Student: What is the starting design, and how does it sit on its target?
The target, a DUF1902 domain-containing protein from Caldithrix sp. RBG_13_44_9, has this sequence: MRTLDKIVFRGYAKKEEDIWVAICIDLNIAAQGNGVKEAMDTCSEMISEYIEFVCKQYPDQLGKYIPRPAPKEFIEEYNQMMKLIIGKEESKKIPSKLWSYESENLALCGA
The starting nanobody is: QVQLVESGGGLVQPGRSLRLSCAASGYTFSFGFMAWYRQAPGKQRELVASIFTNGLTSYADSVKGRFTISRDNGKNTVYLQMNSLKPEDTAVYYCNVRYKDYWGQGTQVTVSS

This is the structural model for those sequences.
């Protein structure tokens, strides 16, 4: 039976030269791809693997590894993008997209 | 375009150490989830060690406590420090970007008297 207890990990994606980078600021996990979707999908797979590993390997220390925040510059960049979206300002200087990962089953860590 | 080049392999006696390096180009290493695999003759390639982008590491049971994976993002390089080498560690060692089909050419490690 599914629950409504979801955990949300925040992130963003941006284009750097000829590649896309997706960064999860709450776990400091990042991936690159040839497009925004590939970068975000790869990052999501990495997040899923990270959560499963931490839950299995460190069940008594979850707070040490989740969250595991990114360095300040990535958090500040996320916040700047959020401000542009909320203020409806032009954001075409660097192609970018806000993004999040939602865990649908927190009970996997709670076993 | 993406290239991974392993180095540091060789012939060593049991109980000795080696440090493998994997230099990456065409891929921004700070965003990579990196792993070392190995393949002995007649066997399937097996995962040896991984390092998440956030620095958390994981190891196969057969190498835990003897091998250490690390990275230097400034040099686009991942390392595998292999201590207390055993004959059963003999294999070609490959680095890989996890969830991508980017592989190096491998470096041979031979542990024998």

Tutor: All structures and binding outcomes here are computed, not measured. Numbering is sequential along each chain, with no antibody scheme. In the binder's CDR1, Tyr27 and Phe31 lie on target strands, while Phe33 rests on a helix. CDR2 covers that helix with Phe52, Leu56 and Ser58, and hydrogen bonds to target backbone through Thr53 and Asn54. In CDR3, Arg98 and Tyr99 engage target Glu49, and Lys100 pairs with target Glu38.

Student: What does Y27N+F31L do in the first round?

Tutor: It is predicted to be severely damaging. Tyr27 lay against target Gln32, and Phe31 against target Val21 and Ala30. With both rings removed, no reliable binding pose emerges, and this round cannot apportion the blame.

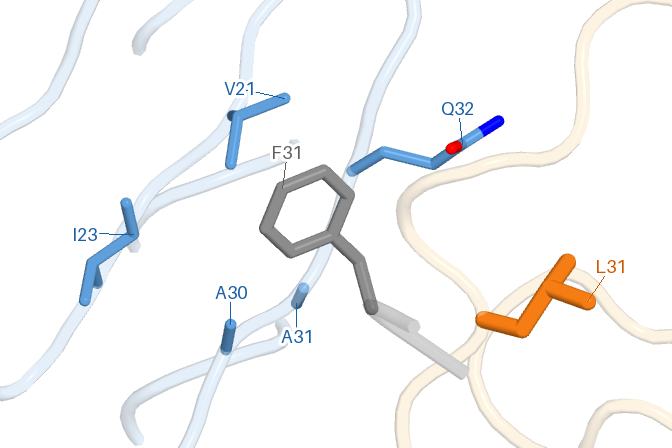
F31L overlaid on the earlier pose near Val21, Ala30 and Gln32, with the old side chain gray, the new one orange and target residues blue. Here and below, any dashes link polar atoms that lie close in one sampled model; the discussion ignores those that don't recur across predictions.

Student: And N54H, in CDR2?

Tutor: This is predicted to be very damaging too. Asn54 hydrogen bonds to the target's Leu27 backbone and nestles among its Asn28, Tyr50 and Arg68. The variant cannot be placed with confidence, perhaps because a ring fits poorly where a compact amide sat.

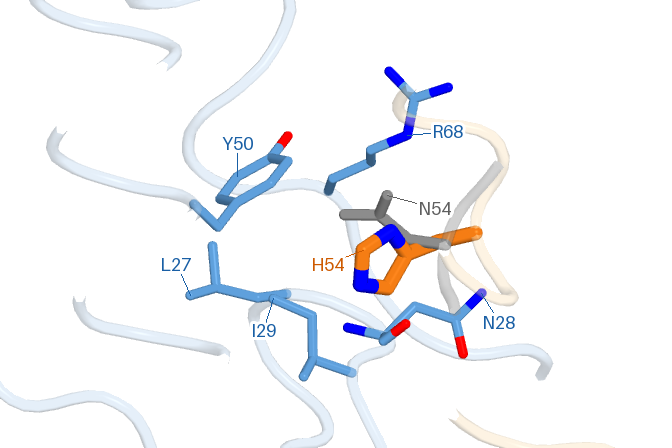
N54H overlaid on the earlier pose, by target Leu27, Asn28, Tyr50 and Arg68.

Student: What about Y27R?

Tutor: The prediction is heavily damaging. A flexible, charged chain replaces the ring on target Gln32, and the pose becomes uncertain. That flat packing surface may matter.

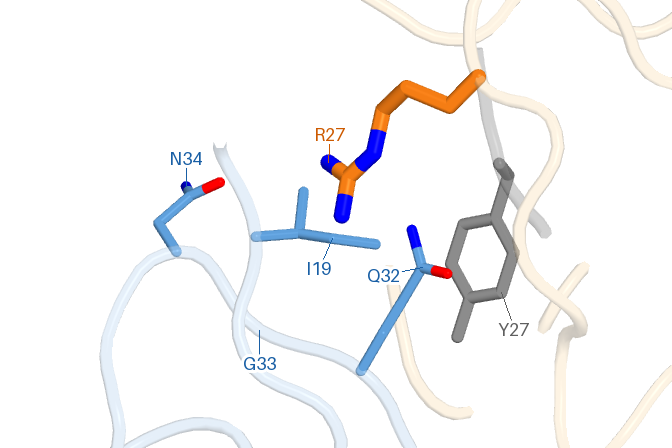
Y27R overlaid on the earlier pose, near target Gln32 and Asn34.

Student: How does T28N, next door, fare?

Tutor: It is predicted to be advantageous and enters the working design. Threonine and asparagine both merely graze target Gln32, so the contacts do not explain the gain.

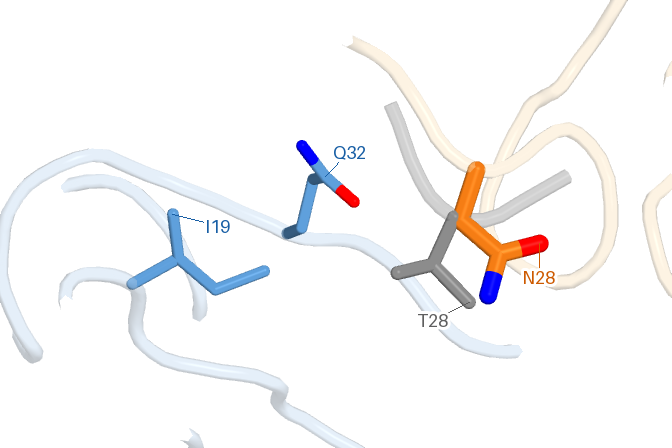
T28N with target Ile19 and Gln32.

Student: What happens with K100W in CDR3?

Tutor: It is predicted to be badly damaging. Lys100 forms a salt bridge with target Glu38, bonds to the Gln32 backbone and leans on Thr42. Tryptophan gives no dependable pose, plausibly because it adds bulk and removes the positive charge.

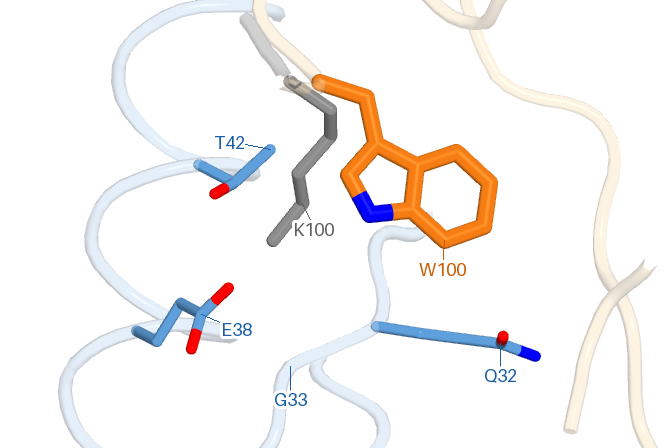
K100W with target Gln32, Glu38 and Thr42.

Student: And F52D?

Tutor: Strongly damaging is the prediction, with no credible pose. Phe52 covers the target helix at Glu49, Tyr50 and Phe53. Aspartate would give up that aromatic packing and probably repel Glu49.

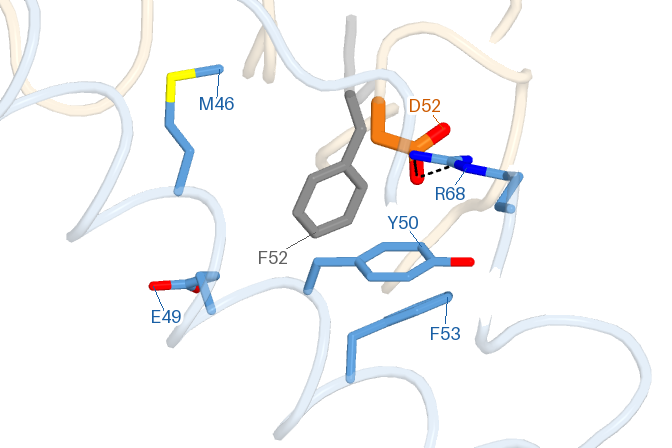
F52D with target Glu49, Tyr50 and Phe53.

Student: What does S58G do?

Tutor: It is predicted to be damaging. Ser58 rests against target Phe53, which glycine hardly reaches. Even this small side chain seems to contribute, though glycine might also loosen the backbone.

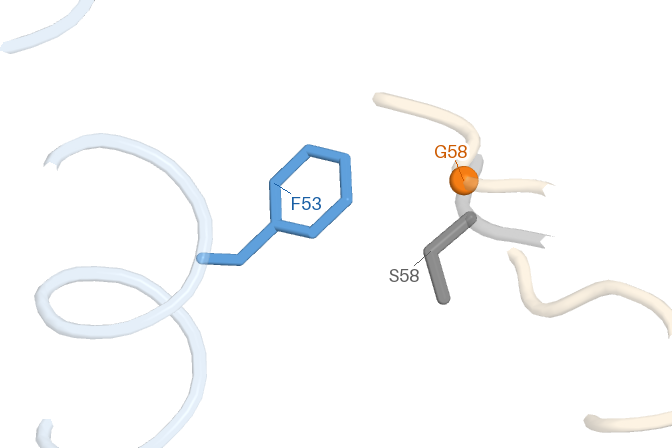
S58G beside target Phe53.

Student: What about N28H on the binder?

Tutor: It comes out as damaging in the prediction, so asparagine stays. Where Asn28 only brushed target Gln32, the backbone of His28 hydrogen bonds to it, and binder Phe31 also reaches target Ile23. These added contacts leave the decline unexplained.

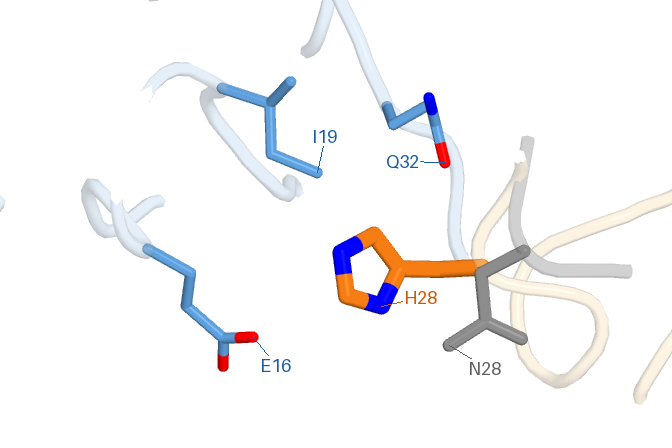
N28H with target Glu16, Ile19 and Gln32.

Student: How does Y27R fare now that the binder carries Asn28?

Tutor: Again it is predicted to be severely damaging. This time the binder shifts: Arg27 leaves target Gln32 and just skims Asn34. Binder Asn28 and Ser30 find new contacts, but Phe31 comes off target Val21, Ala30 and Ala31. Tyr27 may therefore help position the whole loop.

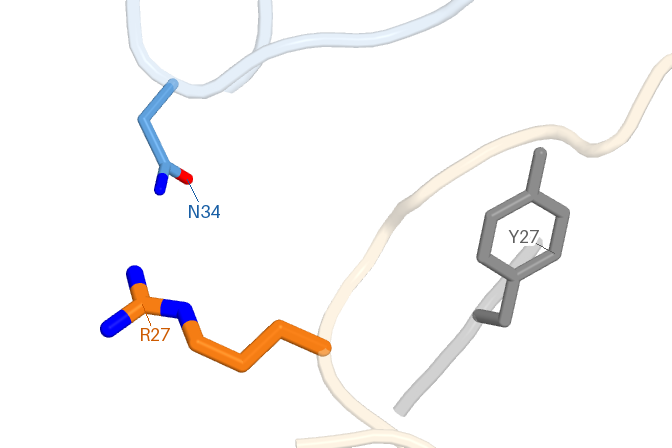
Y27R near target Asn34, with the old binder overlaid on the new pose.

Student: And F33K+F52R?

Tutor: Together they are predicted to be highly damaging, leaving no trustworthy pose. Phe33 packed on target Met46 and Glu49, and Phe52 on Glu49, Tyr50 and Phe53. Positive charges might seem suited to Glu49, but losing both rings probably costs more.

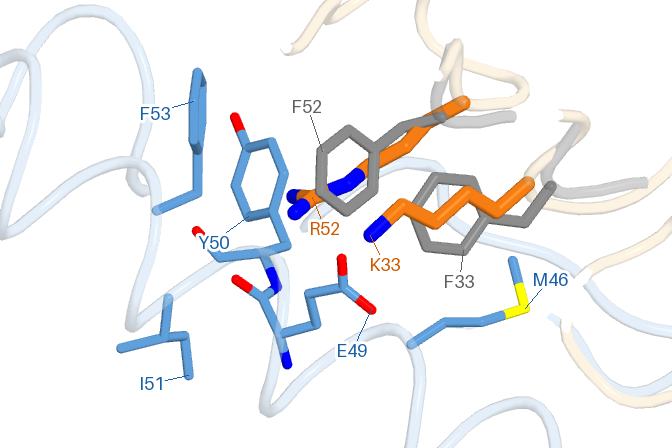
F33K+F52R overlaid on the earlier pose, by target Met46, Glu49, Tyr50 and Phe53.

Student: What comes of N54Y?

Tutor: It is predicted to be very damaging. Like histidine, tyrosine yields no convincing pose. It lacks the amide that bonds to target Leu27's backbone, and may be too large for the space by target Tyr50 and Arg68.

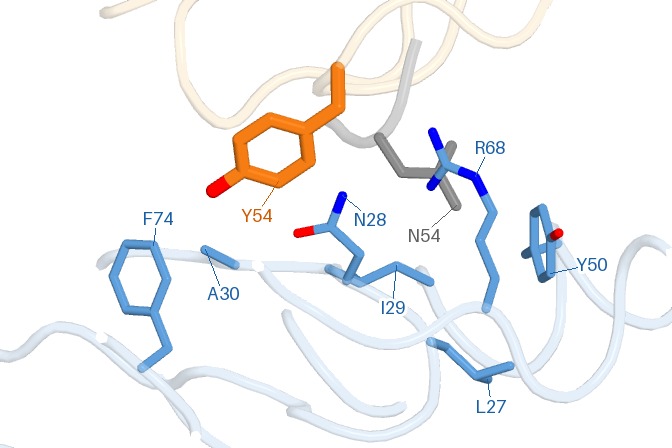
N54Y with target Leu27, Asn28, Tyr50 and Arg68.

Student: What about Y27W?

Tutor: The predicted effect is damaging, though less so than with arginine. Tryptophan still packs on target Gln32, and binder Asn54 gains a hydrogen bond to target Tyr50, but Phe31 loses target Ala31. The larger ring may nudge its neighbors out of place.

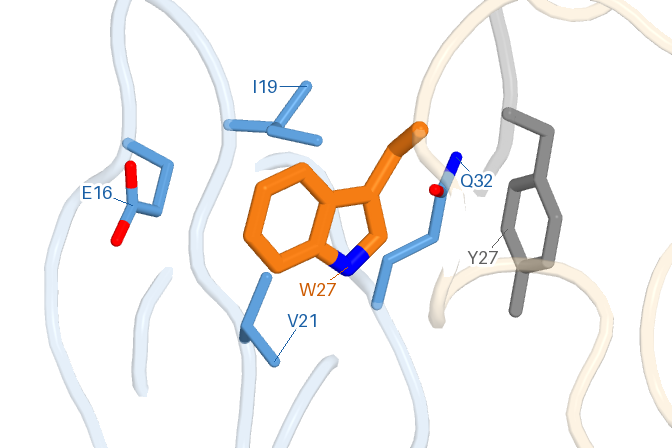
Y27W near target Val21 and Gln32, with the old binder overlaid on the new pose.

Student: And F31L by itself?

Tutor: That is predicted to be damaging. Phe31 spans target Val21, Ala30 and Ala31. Leucine keeps Val21 and touches Gln32 but lets go of both alanines, suggesting that a flat ring covers these strands better.

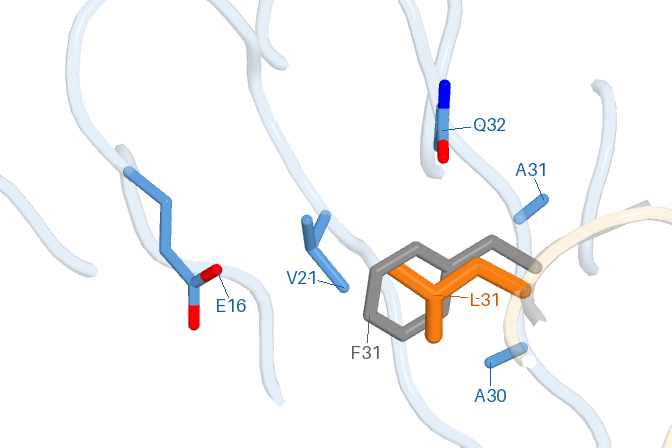
F31L with target Val21, Ala30, Ala31 and Gln32.

Student: How does F33R+N54S turn out?

Tutor: The pair is predicted to be severely damaging, and the pose is unresolved. Arginine brings charge to Phe33's site on target Met46, while serine may be too short for Asn54's bond to target Leu27. Either edit could be responsible.

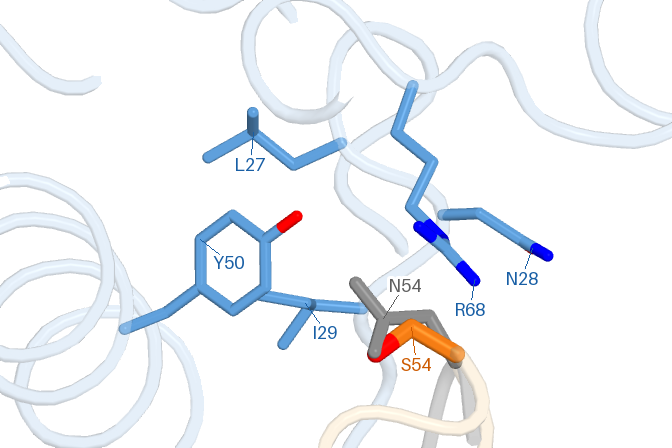
N54S overlaid on the earlier pose, by target Leu27, Asn28, Tyr50 and Arg68.

Student: What does F31Y do?

Tutor: It is predicted to be advantageous, and the working design takes it on. Tyrosine keeps the packing on target Val21, Ala30 and Ala31, extends it to Glu16 and Gln32, and hydrogen bonds to Glu16. The likely benefit is that the ring stays while its new hydroxyl finds a partner.

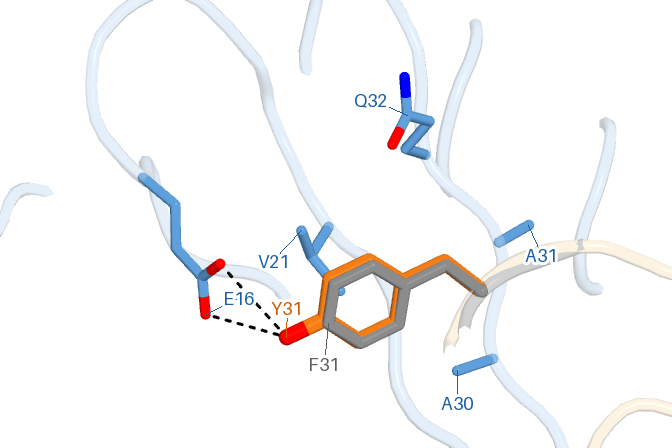
F31Y with target Glu16, Val21, Ala30, Ala31 and Gln32.

Student: And L56Y, in CDR2?

Tutor: It is predicted to be heavily damaging. Leu56 sits among target Tyr50, Phe53 and Tyr65. Tyrosine keeps those neighbors and adds packing and a hydrogen bond with target Arg68, so the contacts offer no explanation. Crowding is one possibility.

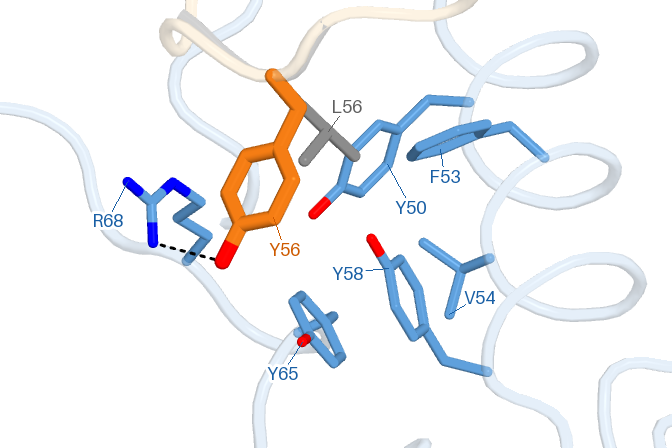
L56Y with target Tyr50, Phe53, Tyr65 and Arg68.

Student: What about Y27H+L56S?

Tutor: The prediction is very damaging, without a reliable pose. Histidine offers target Gln32 a smaller ring, and serine puts a short polar group in Leu56's aromatic surroundings. Their effects cannot be separated.

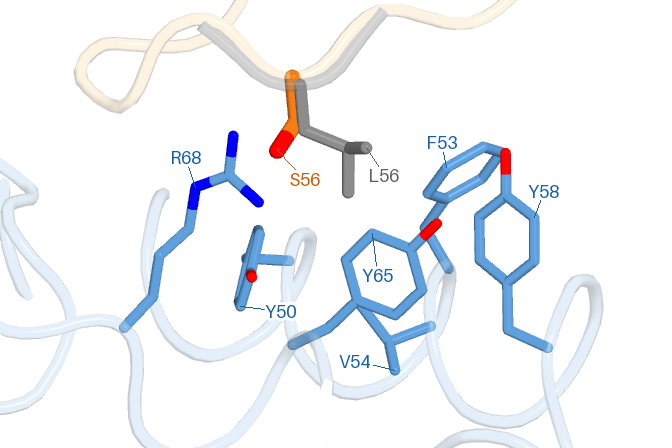
L56S overlaid on the earlier pose, by target Tyr50, Phe53 and Tyr65.

Student: How does F33L+S58N fare?

Tutor: This combination is predicted to be advantageous, and both edits join the working design. Leu33 keeps target Met46 but no longer touches Glu49, and Asn58 packs on target Phe53 as serine did. Elsewhere, binder Gly26 and Tyr27 gain hydrogen bonds with target Gln32, and Thr53 packs on target Ala30. The binder may settle better against the strands, but neither edit can take the credit alone.

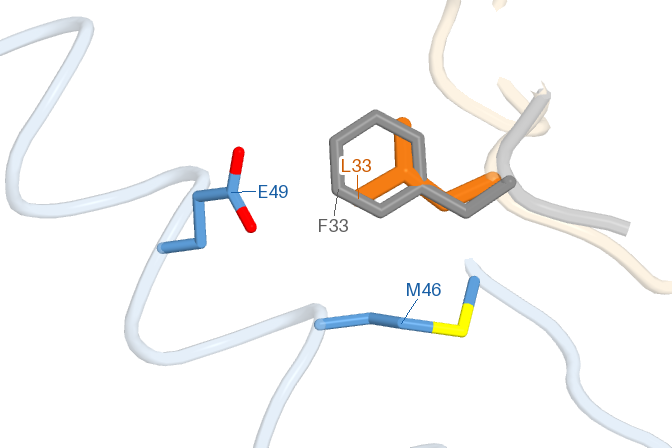
F33L with target Met46 and Glu49.

Student: Which design is best overall?

Tutor: The one carrying T28N+F31Y+F33L+S58N, which has a confidently modelled interface and is predicted to bind far better than the start.
Its sequence is: QVQLVESGGGLVQPGRSLRLSCAASGYNFSYGLMAWYRQAPGKQRELVASIFTNGLTNYADSVKGRFTISRDNGKNTVYLQMNSLKPEDTAVYYCNVRYKDYWGQGTQVTVSS

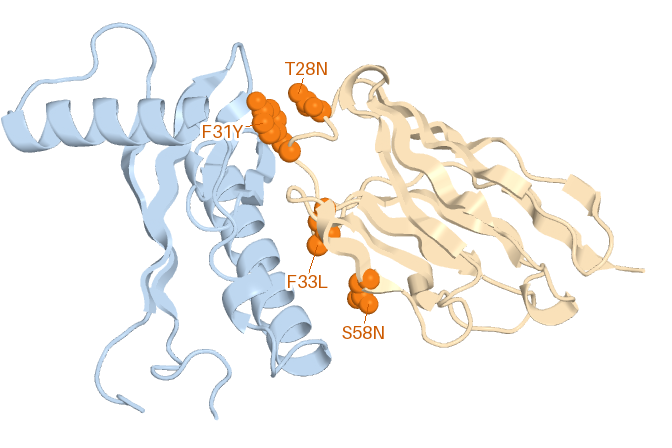
The final complex, with the target pale blue, the binder pale orange and side chains that differ from the start as orange spheres.

Student: So what does this target want from a binder?

Tutor: Along the target's strands, the predictions favor tyrosines at binder positions 27 and 31, one lying on Gln32 and the other covering Val21, Ala30 and Ala31 while bonding to Glu16. Asparagine is preferred at binder position 28, for unclear reasons.

On the target's helix around Met46, Tyr50 and Phe53, they favor hydrophobic side chains: binder Phe52, Leu56 and Leu33, the last tested only together with Asn58. Binder Asn54 supplies a compact amide for the target's backbone, and Lys100 a positive charge for target Glu38. Binder Thr53, Arg98 and Tyr99 also carry the interface, though no edit tests them.

The predictions argue against charges in place of the binder's packing rings, larger rings at 27, aromatic side chains at 54, 56 or 100, leucine at 31 and glycine at 58. They also show that an extra hydrogen bond does not by itself mean a better design.